The surface covered by this nanobody lay on an acyl carrier protein from Streptosporangiaceae. It spanned helices and a connecting loop, with exposed aromatic and aliphatic side chains beside a run of acidic ones. None of the binders described here was made or assayed, so every structure and every effect on binding is a prediction.

Target sequence: MPREVRAGTRVSRHPVTRRKETPVDDLRSWLTQRVASYLGKDPSEISPSVSLAAYGLDSVYAFAVCGDIEDHFDLSIDPTVAWDCETIDALADHVSTLVEQR

Starting nanobody: QVQLQESGGGLVQPGGSLRLSCTASESNLIIYNMGWYRQISGKERELVARISGNRGRTDYSDSVKGRFTITRDNTKNTVYLQMNSLKRGDTAVYYCNAYLLVDGKVQNIWGQGTQVTVSS

Here is the predicted structure of the unmutated complex.
């Protein structure tokens, strides 16, 4: 896995022309906006790599975020996923997998 | 402890209708979803209908689409299953299920079950 050092070609994963929705970047942005809204913060104050618990997101807001995901993507999600995912990045990866499998 | 109280089961002829209800027993709950599962004798418990999401998104098994309708009343913490055009194959014990928060803790709660029997 350390091959990430070089195999990072990740910078090039975001070409000028976006493909259709998949949405990992769009999803991350969307989740950041939802979380910021529940915390009463500007999205620019929220880092997708910082622990949601460090921002004070509690179980009530976690349920609300999961419900918004279900409504937005028209899919079912186990609400305990927010307890297992520590960051927006982790939650985005999980939801992206669910979207790809539908 | 939160309990789900089911009612509305019974005996009905094919083509008939029943309405099930399920109420969560506590106030101050945040309900993620509520729904109905059934256990047909000799089979695994299976999803029948579920209502979830902030806007009341519904899911139905294929075997009941168009015949059953799930609705909710959030002011009463209650979900209803309207069961129309009942068939003998709908005979089962119907269980209410909910994912919900009590005092910040997620719980997945099952009702005791209510028998629905479709027979002439």
């Amino acid at each position: 896995m350390p091959r990430e050092v070089r195999a990072g070609t990740r910078v090039s994963r975001h070409p000028v022309t976006r493909r259709k929705e998949t949405p990992v970047d769009d999803l991350r942005s969307w989740l950041t906006q939802r979380v910021a809204s529940y915390l009463g913060k500007d999205p620019s104050e929220i880092s997708p790599s910082v622990s949601l618990a460090a921002y004070g997101l509690d179980s009530v807001y976690a349920f609300a975020v999961c419900g918004d995901i279900e409504d937005h993507f028209d899919l079912s999600i186990d609400p305990t996923v927010a307890w297992d995912c520590e960051t927006i990045d982790a939650l985005a990866d999980h939801v992206s997998t669910l979207v790809e499998q539908r | 402890q939160v309990q789900l109280q089911e009612s509305g089961g019974g005996l009905v002829q094919p083509g008939g209708s029943l309405r099930l209800s399920c109420t969560a027993s506590e106030s101050n709950l945040i309900i993620y979803n509520m729904g109905w599962y059934r256990q047909i004798s000799g089979k695994e418990r299976e999803l029948v209908a579920r209502i979830s999401g902030n806007r009341g998104r519904t899911d139905y098994s294929d075997s009941v689409k168009g015949r059953f309708t799930i609705t909710r009343d959030n002011t009463k913490n209650t979900v209803y299953l309207q069961m129309n055009s009942l068939k003998r194959g709908d005979t089962a014990v119907y269980y209410c299920n909910a994912y919900l928060l009590v005092d910040g803790k997620v719980q997945n709660i099952w009702g005791q079950g209510t028998q629905v029997t479709v027979s002439s």

Residues are numbered sequentially along each chain, not by an antibody scheme. Initially, the nanobody's I30 and Y32 (CDR1) and L101 and V106 (CDR3) surrounded target F63, while CDR2 faced target D68, E70, D71 and D74. Each mutant was built on and compared with the best design so far, called the reference. Below, changed residues are always the nanobody's, and the partners they contact are the target's.

G53->W + K105->P + V106->A sharply decreased predicted affinity, leaving no reliable pose. V106 had rested against target F63, T80 and W83, a patch that alanine would cover less fully. Tryptophan may also have crowded CDR2, where G53 had grazed G67, E70 and D71. K105 had no lasting partner.

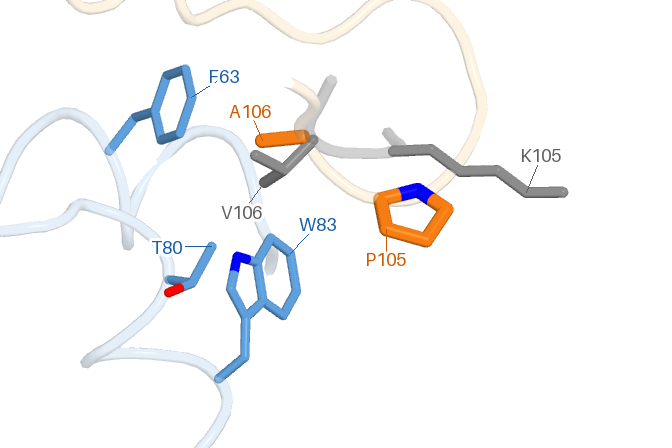
V106->A and K105->P overlaid on the reference pose near F63, T80 and W83, with old side chains gray, new ones orange and target residues blue. The close-ups each come from a single predicted structure, whose polar contacts are dashed; the text follows the consensus of the predictions, so the two can differ.

With Y32->W + R57->N + V106->S, predicted affinity fell steeply and the pose became uncertain. Y32 had lain against target F63, C66, E70 and P79, hydrogen bonding to E70 and the C66 backbone. Tryptophan lacks its hydroxyl, asparagine could not keep R57's salt bridges to E70 and D74, and serine put a polar group on a greasy patch.

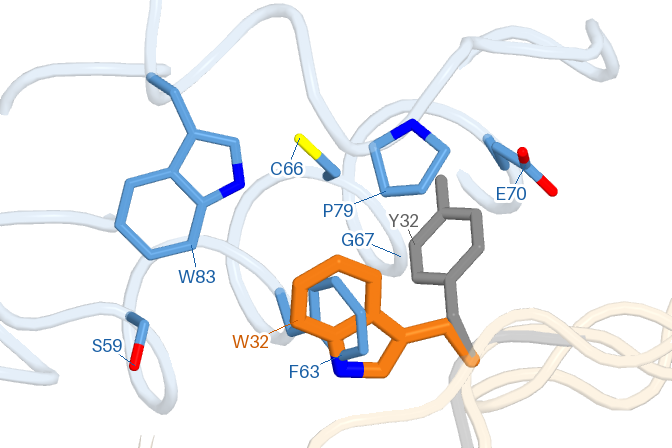
Y32->W overlaid on the reference pose among target F63, C66, E70 and P79.

R55->Y + Y99->P + V106->L also brought a large decrease in predicted affinity, with no convincing complex. The changes removed a positive charge beside target D71 and the CDR3 ring that had covered P79. Proline might additionally have distorted the loop.

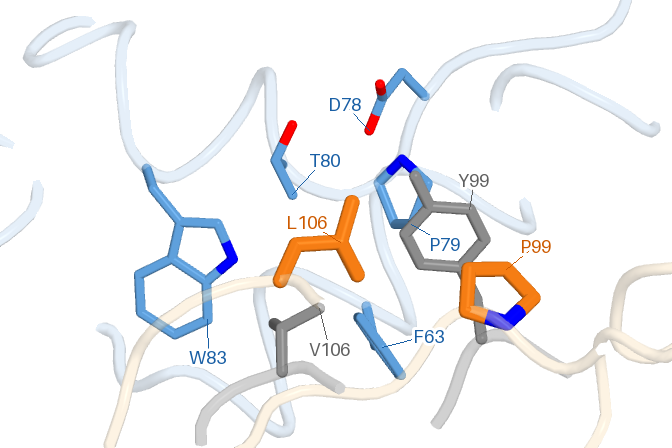
V106->L and Y99->P overlaid on the reference pose by target F63, P79 and W83.

Predicted affinity increased with G53->V + G104->D + K105->R. G104 had only brushed target S59 and W83, whereas aspartate hydrogen bonded to S59. Neither V53 nor R105 held a steady contact. Elsewhere, nanobody R55 gained a salt bridge to D68, and Y99 gained packing and a hydrogen bond with D78. Nanobody S52 lost its bond to E70, and N54 let go of A64 and G67. The new polar contacts may have outweighed these losses, though no single change could be credited. This mutant became the reference.

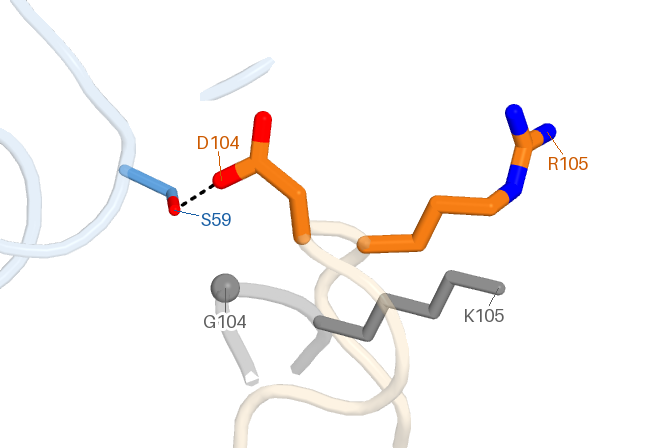
G104->D and K105->R, shown with target S59.

Y32->H + D104->G + R105->E lowered predicted affinity greatly and gave no dependable pose. Histidine is shorter than tyrosine and probably could not reproduce its bonds to target C66 and E70. Glycine gave up the side chain recently placed by S59, and glutamate added negative charge against an already acidic target.

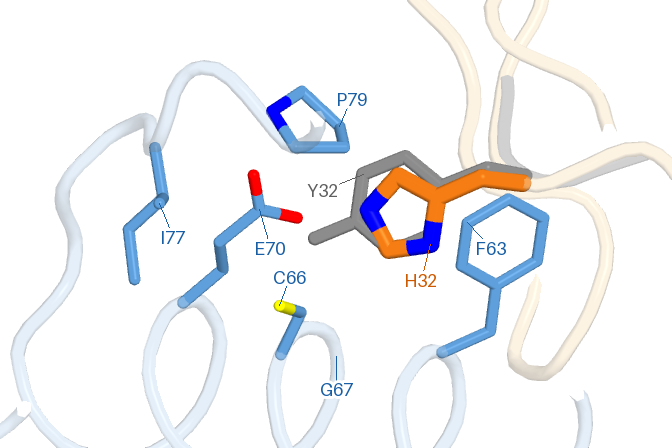
Y32->H among target F63, C66, E70 and P79.

A steep drop in predicted affinity followed Y99->G + L100->D + L101->A, and no arrangement was well supported. Y99 had covered target D78 and P79, L101 had met S59, V60 and F63, and L100 had skimmed F63. Together, the changes stripped much of the nonpolar surface from CDR3.

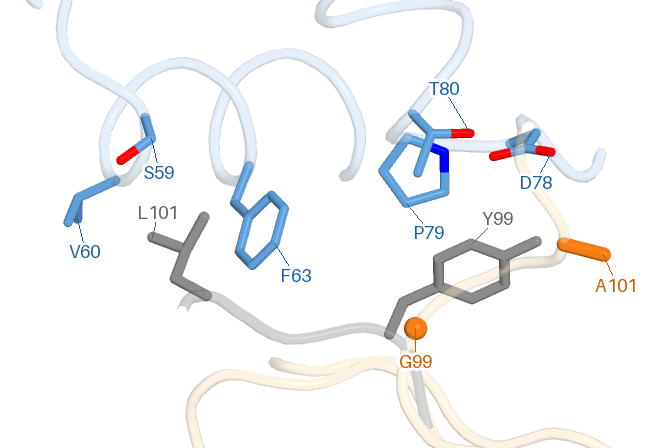
Y99->G and L101->A overlaid on the reference pose near target V60, F63, D78 and P79.

For Y32->P + R55->P + R57->H, predicted affinity decreased and the nanobody bound differently in the model. P32 lay against target S37 and Y38, P55 against V60, and H57 against Y61 with a hydrogen bond to D58. These contacts apparently did not make up for the tyrosine's packing and the arginines' salt bridges to D68, D71 and D74.

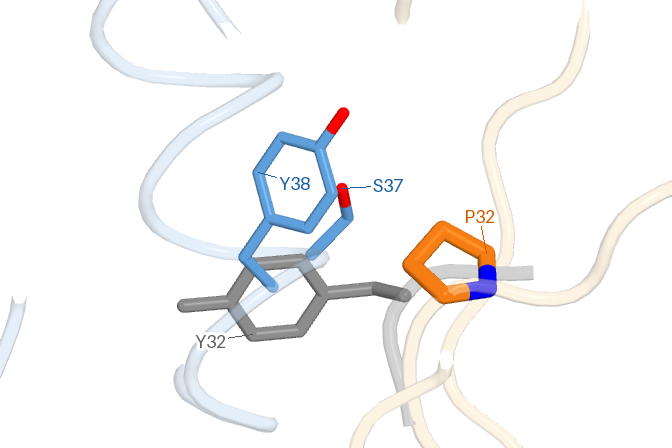
Y32->P beside target S37 and Y38, with the old binder laid onto the new pose.

R55->N + R57->Y + L101->T decreased predicted affinity heavily, and no credible pose emerged. Both arginines had paired with target aspartates, and their neutral replacements could offer hydrogen bonds but no complementary charge. Threonine was also shorter and more polar than the leucine against V60 and F63.

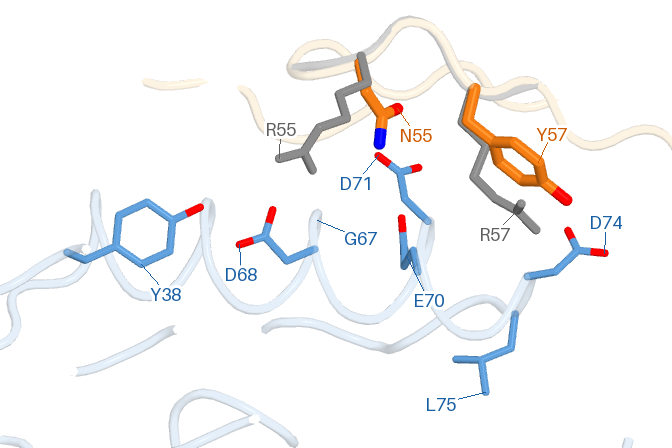
R55->N and R57->Y overlaid on the reference pose by target D68, D71 and D74.

Predicted affinity was much lower for Y32->F + R57->Y + D104->L, which had no trustworthy pose. Phenylalanine kept the ring but not the hydroxyl that could bond to target E70. The result did not isolate that hydroxyl, since the salt bridge to D74 and the polar side chain at S59 were removed too.

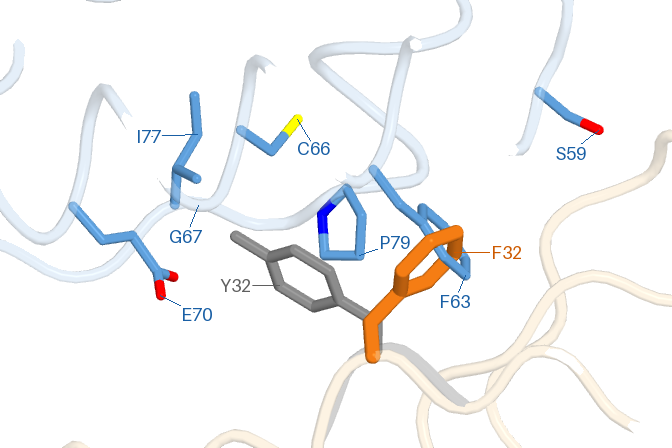
Y32->F overlaid on the reference pose near target F63, C66 and E70.

Y99->F + L100->P + V106->L left the placement unresolved and predicted affinity far lower. Y99 had hydrogen bonded to target D78, which phenylalanine's side chain cannot do. Proline may have bent CDR3, and leucine may have been too long for valine's place among F63, P79, T80 and W83.

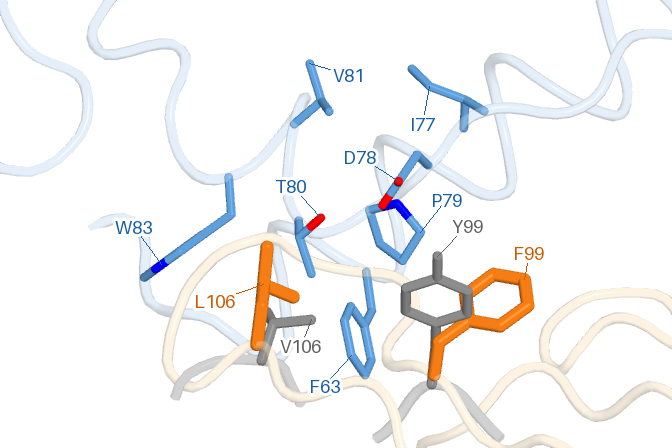
Y99->F and V106->L overlaid on the reference pose by target F63, D78, P79 and W83.

The mutant D104->G + V106->A + Q107->Y showed a large decrease in predicted affinity and no secure pose. It shrank the side chains facing target S59 and the F63/W83 patch, plausibly loosening CDR3. Q107 had no persistent partner, so the contacts said little about the tyrosine.

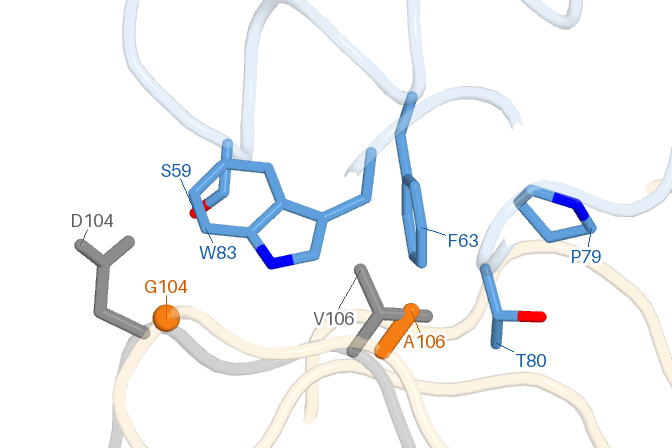
V106->A and D104->G with target S59, F63 and W83.

I31->F + R55->K + R57->F cut predicted affinity severely, without a reliable complex. Lysine kept the charge, but lacks the broad guanidinium group with which R55 had engaged target D68 and D71. Phenylalanine at 57 could not pair with D74. I31 had made only glancing contact with F63.

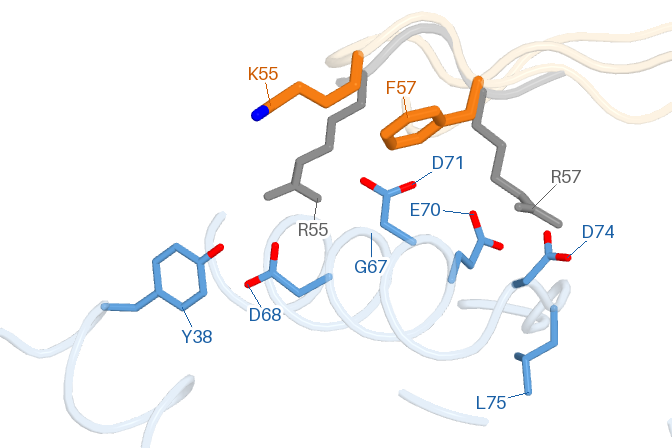
R57->F and R55->K overlaid on the reference pose near target D68, D71 and D74.

With Y32->V + R57->L + L100->S, predicted affinity again decreased sharply and the pose was undefined. Valine had neither tyrosine's reach nor its hydroxyl. Leucine might still have touched target L75, as R57 did, but could not form the salt bridge to D74. L100 had been marginal to the interface.

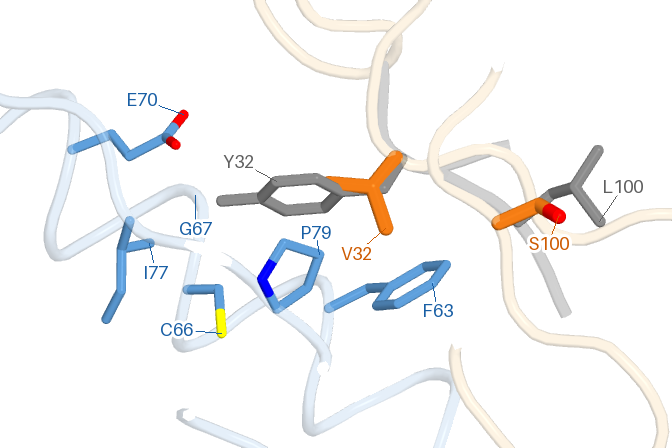
Y32->V and L100->S overlaid on the reference pose by target F63, C66 and E70.

Y32->W + Y99->K + L101->G produced a major fall in predicted affinity and no settled pose. Lysine might seem suited to target D78, but it sacrificed the ring lying on P79. Meanwhile, glycine removed the packing on V60 and F63, and tryptophan altered the shape of the central CDR1 contact.

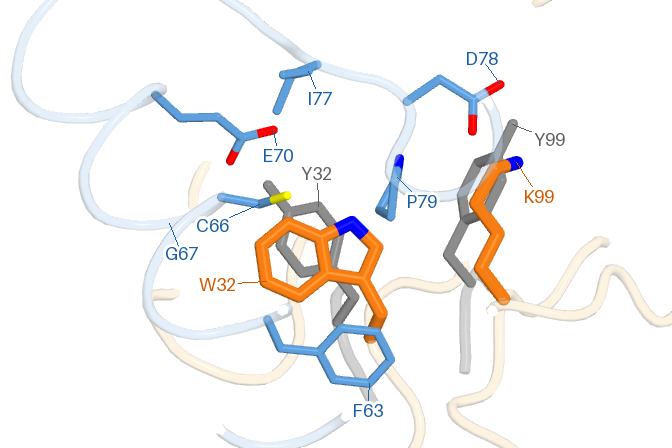
Y32->W and Y99->K near target F63, E70, D78 and P79.

Predicted affinity dropped a long way with I30->G + Y32->R + N54->R, and the complex could not be placed with confidence. I30 and Y32 had both leaned on target F63, while N54 had no steady partner. Extra positive charge, although a reasonable match for the acidic surface, apparently could not replace that packing.

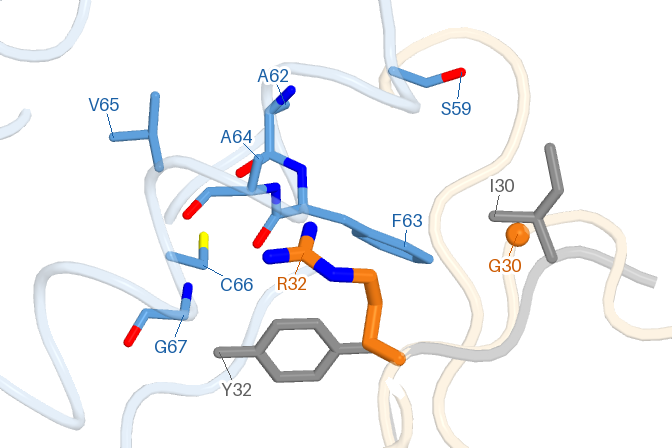
Y32->R and I30->G overlaid on the reference pose around target F63, C66 and G67.

R50->G + Y99->L + D104->E greatly decreased predicted affinity, yielding no firm pose. Glycine removed R50's hydrogen bond to target S76, and leucine could not maintain Y99's bond to D78. Glutamate preserved the charge at 104, but its extra length may have fitted poorly beside S59.

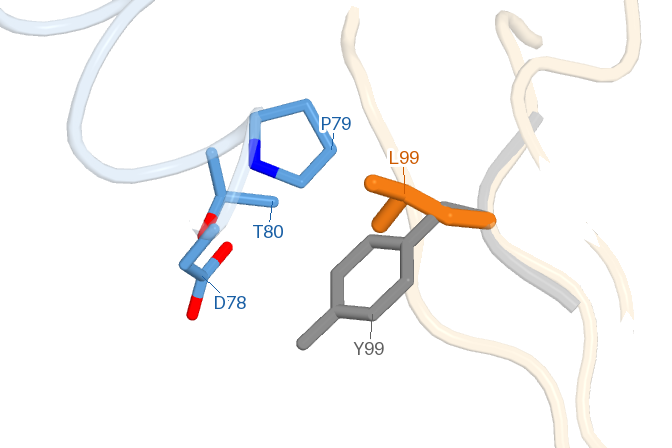
Y99->L overlaid on the reference pose by target D78, P79 and T80.

For Y32->T + R55->N + V106->I, the decrease in predicted affinity was large and the pose doubtful. Threonine's hydroxyl sits too near the backbone to stand in easily for tyrosine's at target E70. Asparagine gave up the salt bridges to D68 and D71, and these losses obscured any effect of the conservative isoleucine.

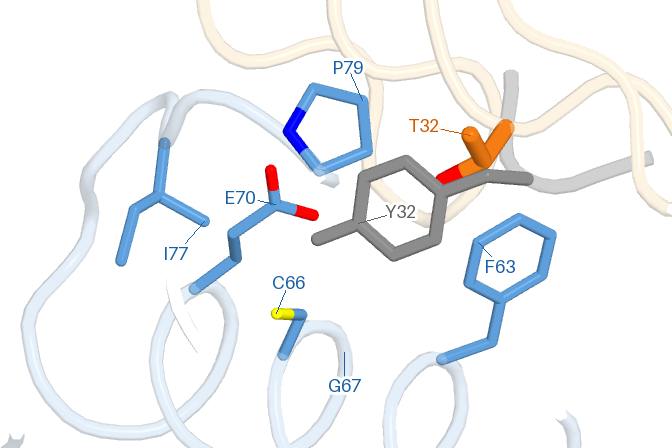
Y32->T among target F63, C66, E70 and P79.

Y32->N + S52->L + R55->Y drove predicted affinity far down, with no clear binding geometry. Asparagine offered polar groups without the ring that had spanned target F63 and P79, and tyrosine at 55 offered no charge to D68 or D71. S52 had no lasting contact to lose.

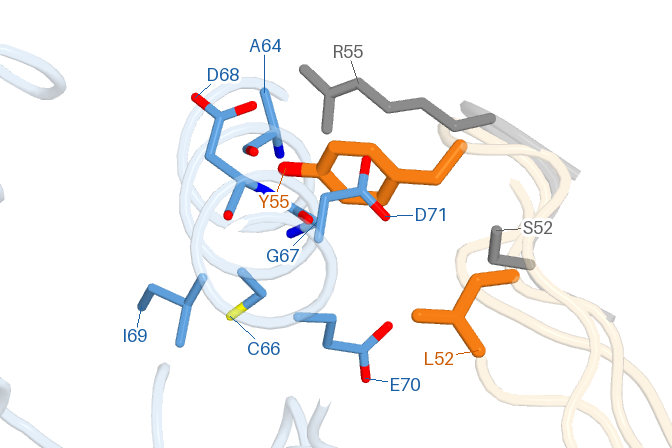
R55->Y and S52->L overlaid on the reference pose near target D68, E70 and D71.

I30->Y + S52->V + V106->P increased predicted affinity substantially. Tyrosine retained isoleucine's contact with target F63 and extended to V60. Proline sat against F63, P79, T80 and W83 just as valine had; its compact ring suits aromatic faces and may have stiffened CDR3. V52 only grazed E70. Nanobody R50 gained a salt bridge to E70, and Y32 gained packing and a hydrogen bond to the G67 backbone, while nanobody D59 lost its bond to S76. The benefit could not be divided among the changes, and all were carried forward.

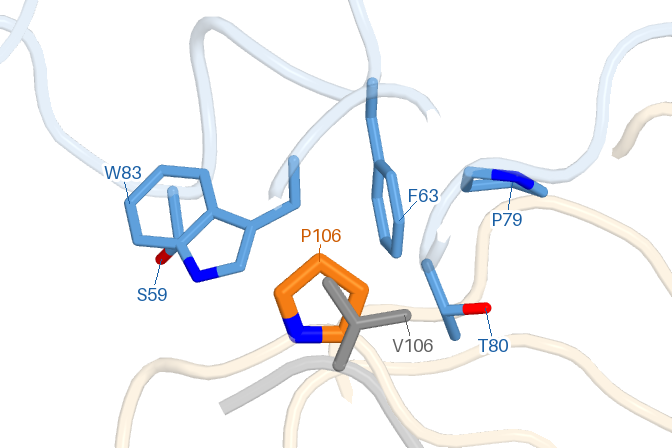
V106->P among target F63, P79, T80 and W83.

That mutant was the best design overall. It combined I30->Y + S52->V + G53->V + G104->D + K105->R + V106->P, with a confidently modelled interface and predicted affinity far above the start.

Final nanobody: QVQLQESGGGLVQPGGSLRLSCTASESNLYIYNMGWYRQISGKERELVARIVVNRGRTDYSDSVKGRFTITRDNTKNTVYLQMNSLKRGDTAVYYCNAYLLVDDRPQNIWGQGTQVTVSS

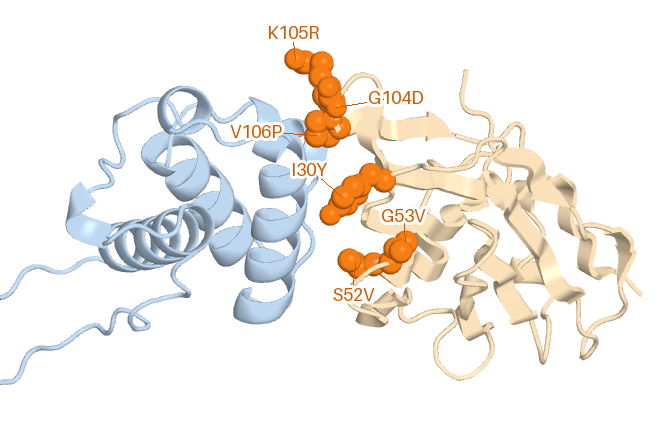
The whole final complex, with the target pale blue, the nanobody pale orange and side chains that differ from the start as orange spheres.

The predictions favored a binder that enclosed target F63 in nonpolar side chains: aromatics at nanobody positions 30 and 32, leucine at 101, and a compact residue at 106, proline in the best design, that also met P79, T80 and W83. They favored tyrosine at 32 and 99, where a ring could pack while a hydroxyl reached E70 or D78. Arginines at 50, 55 and 57 matched the acidic stretch of D68, E70, D71 and D74, and D104 lay by S59, bonding through its backbone in the final model.

The predictions argued against replacing Y32 or Y99, neutralizing the CDR2 arginines, or putting tiny or polar side chains at 101 and 106. Because changes always came in groups, these preferences remain inferences. Both gains in predicted affinity kept those tyrosines and arginines intact while changing the residues around them.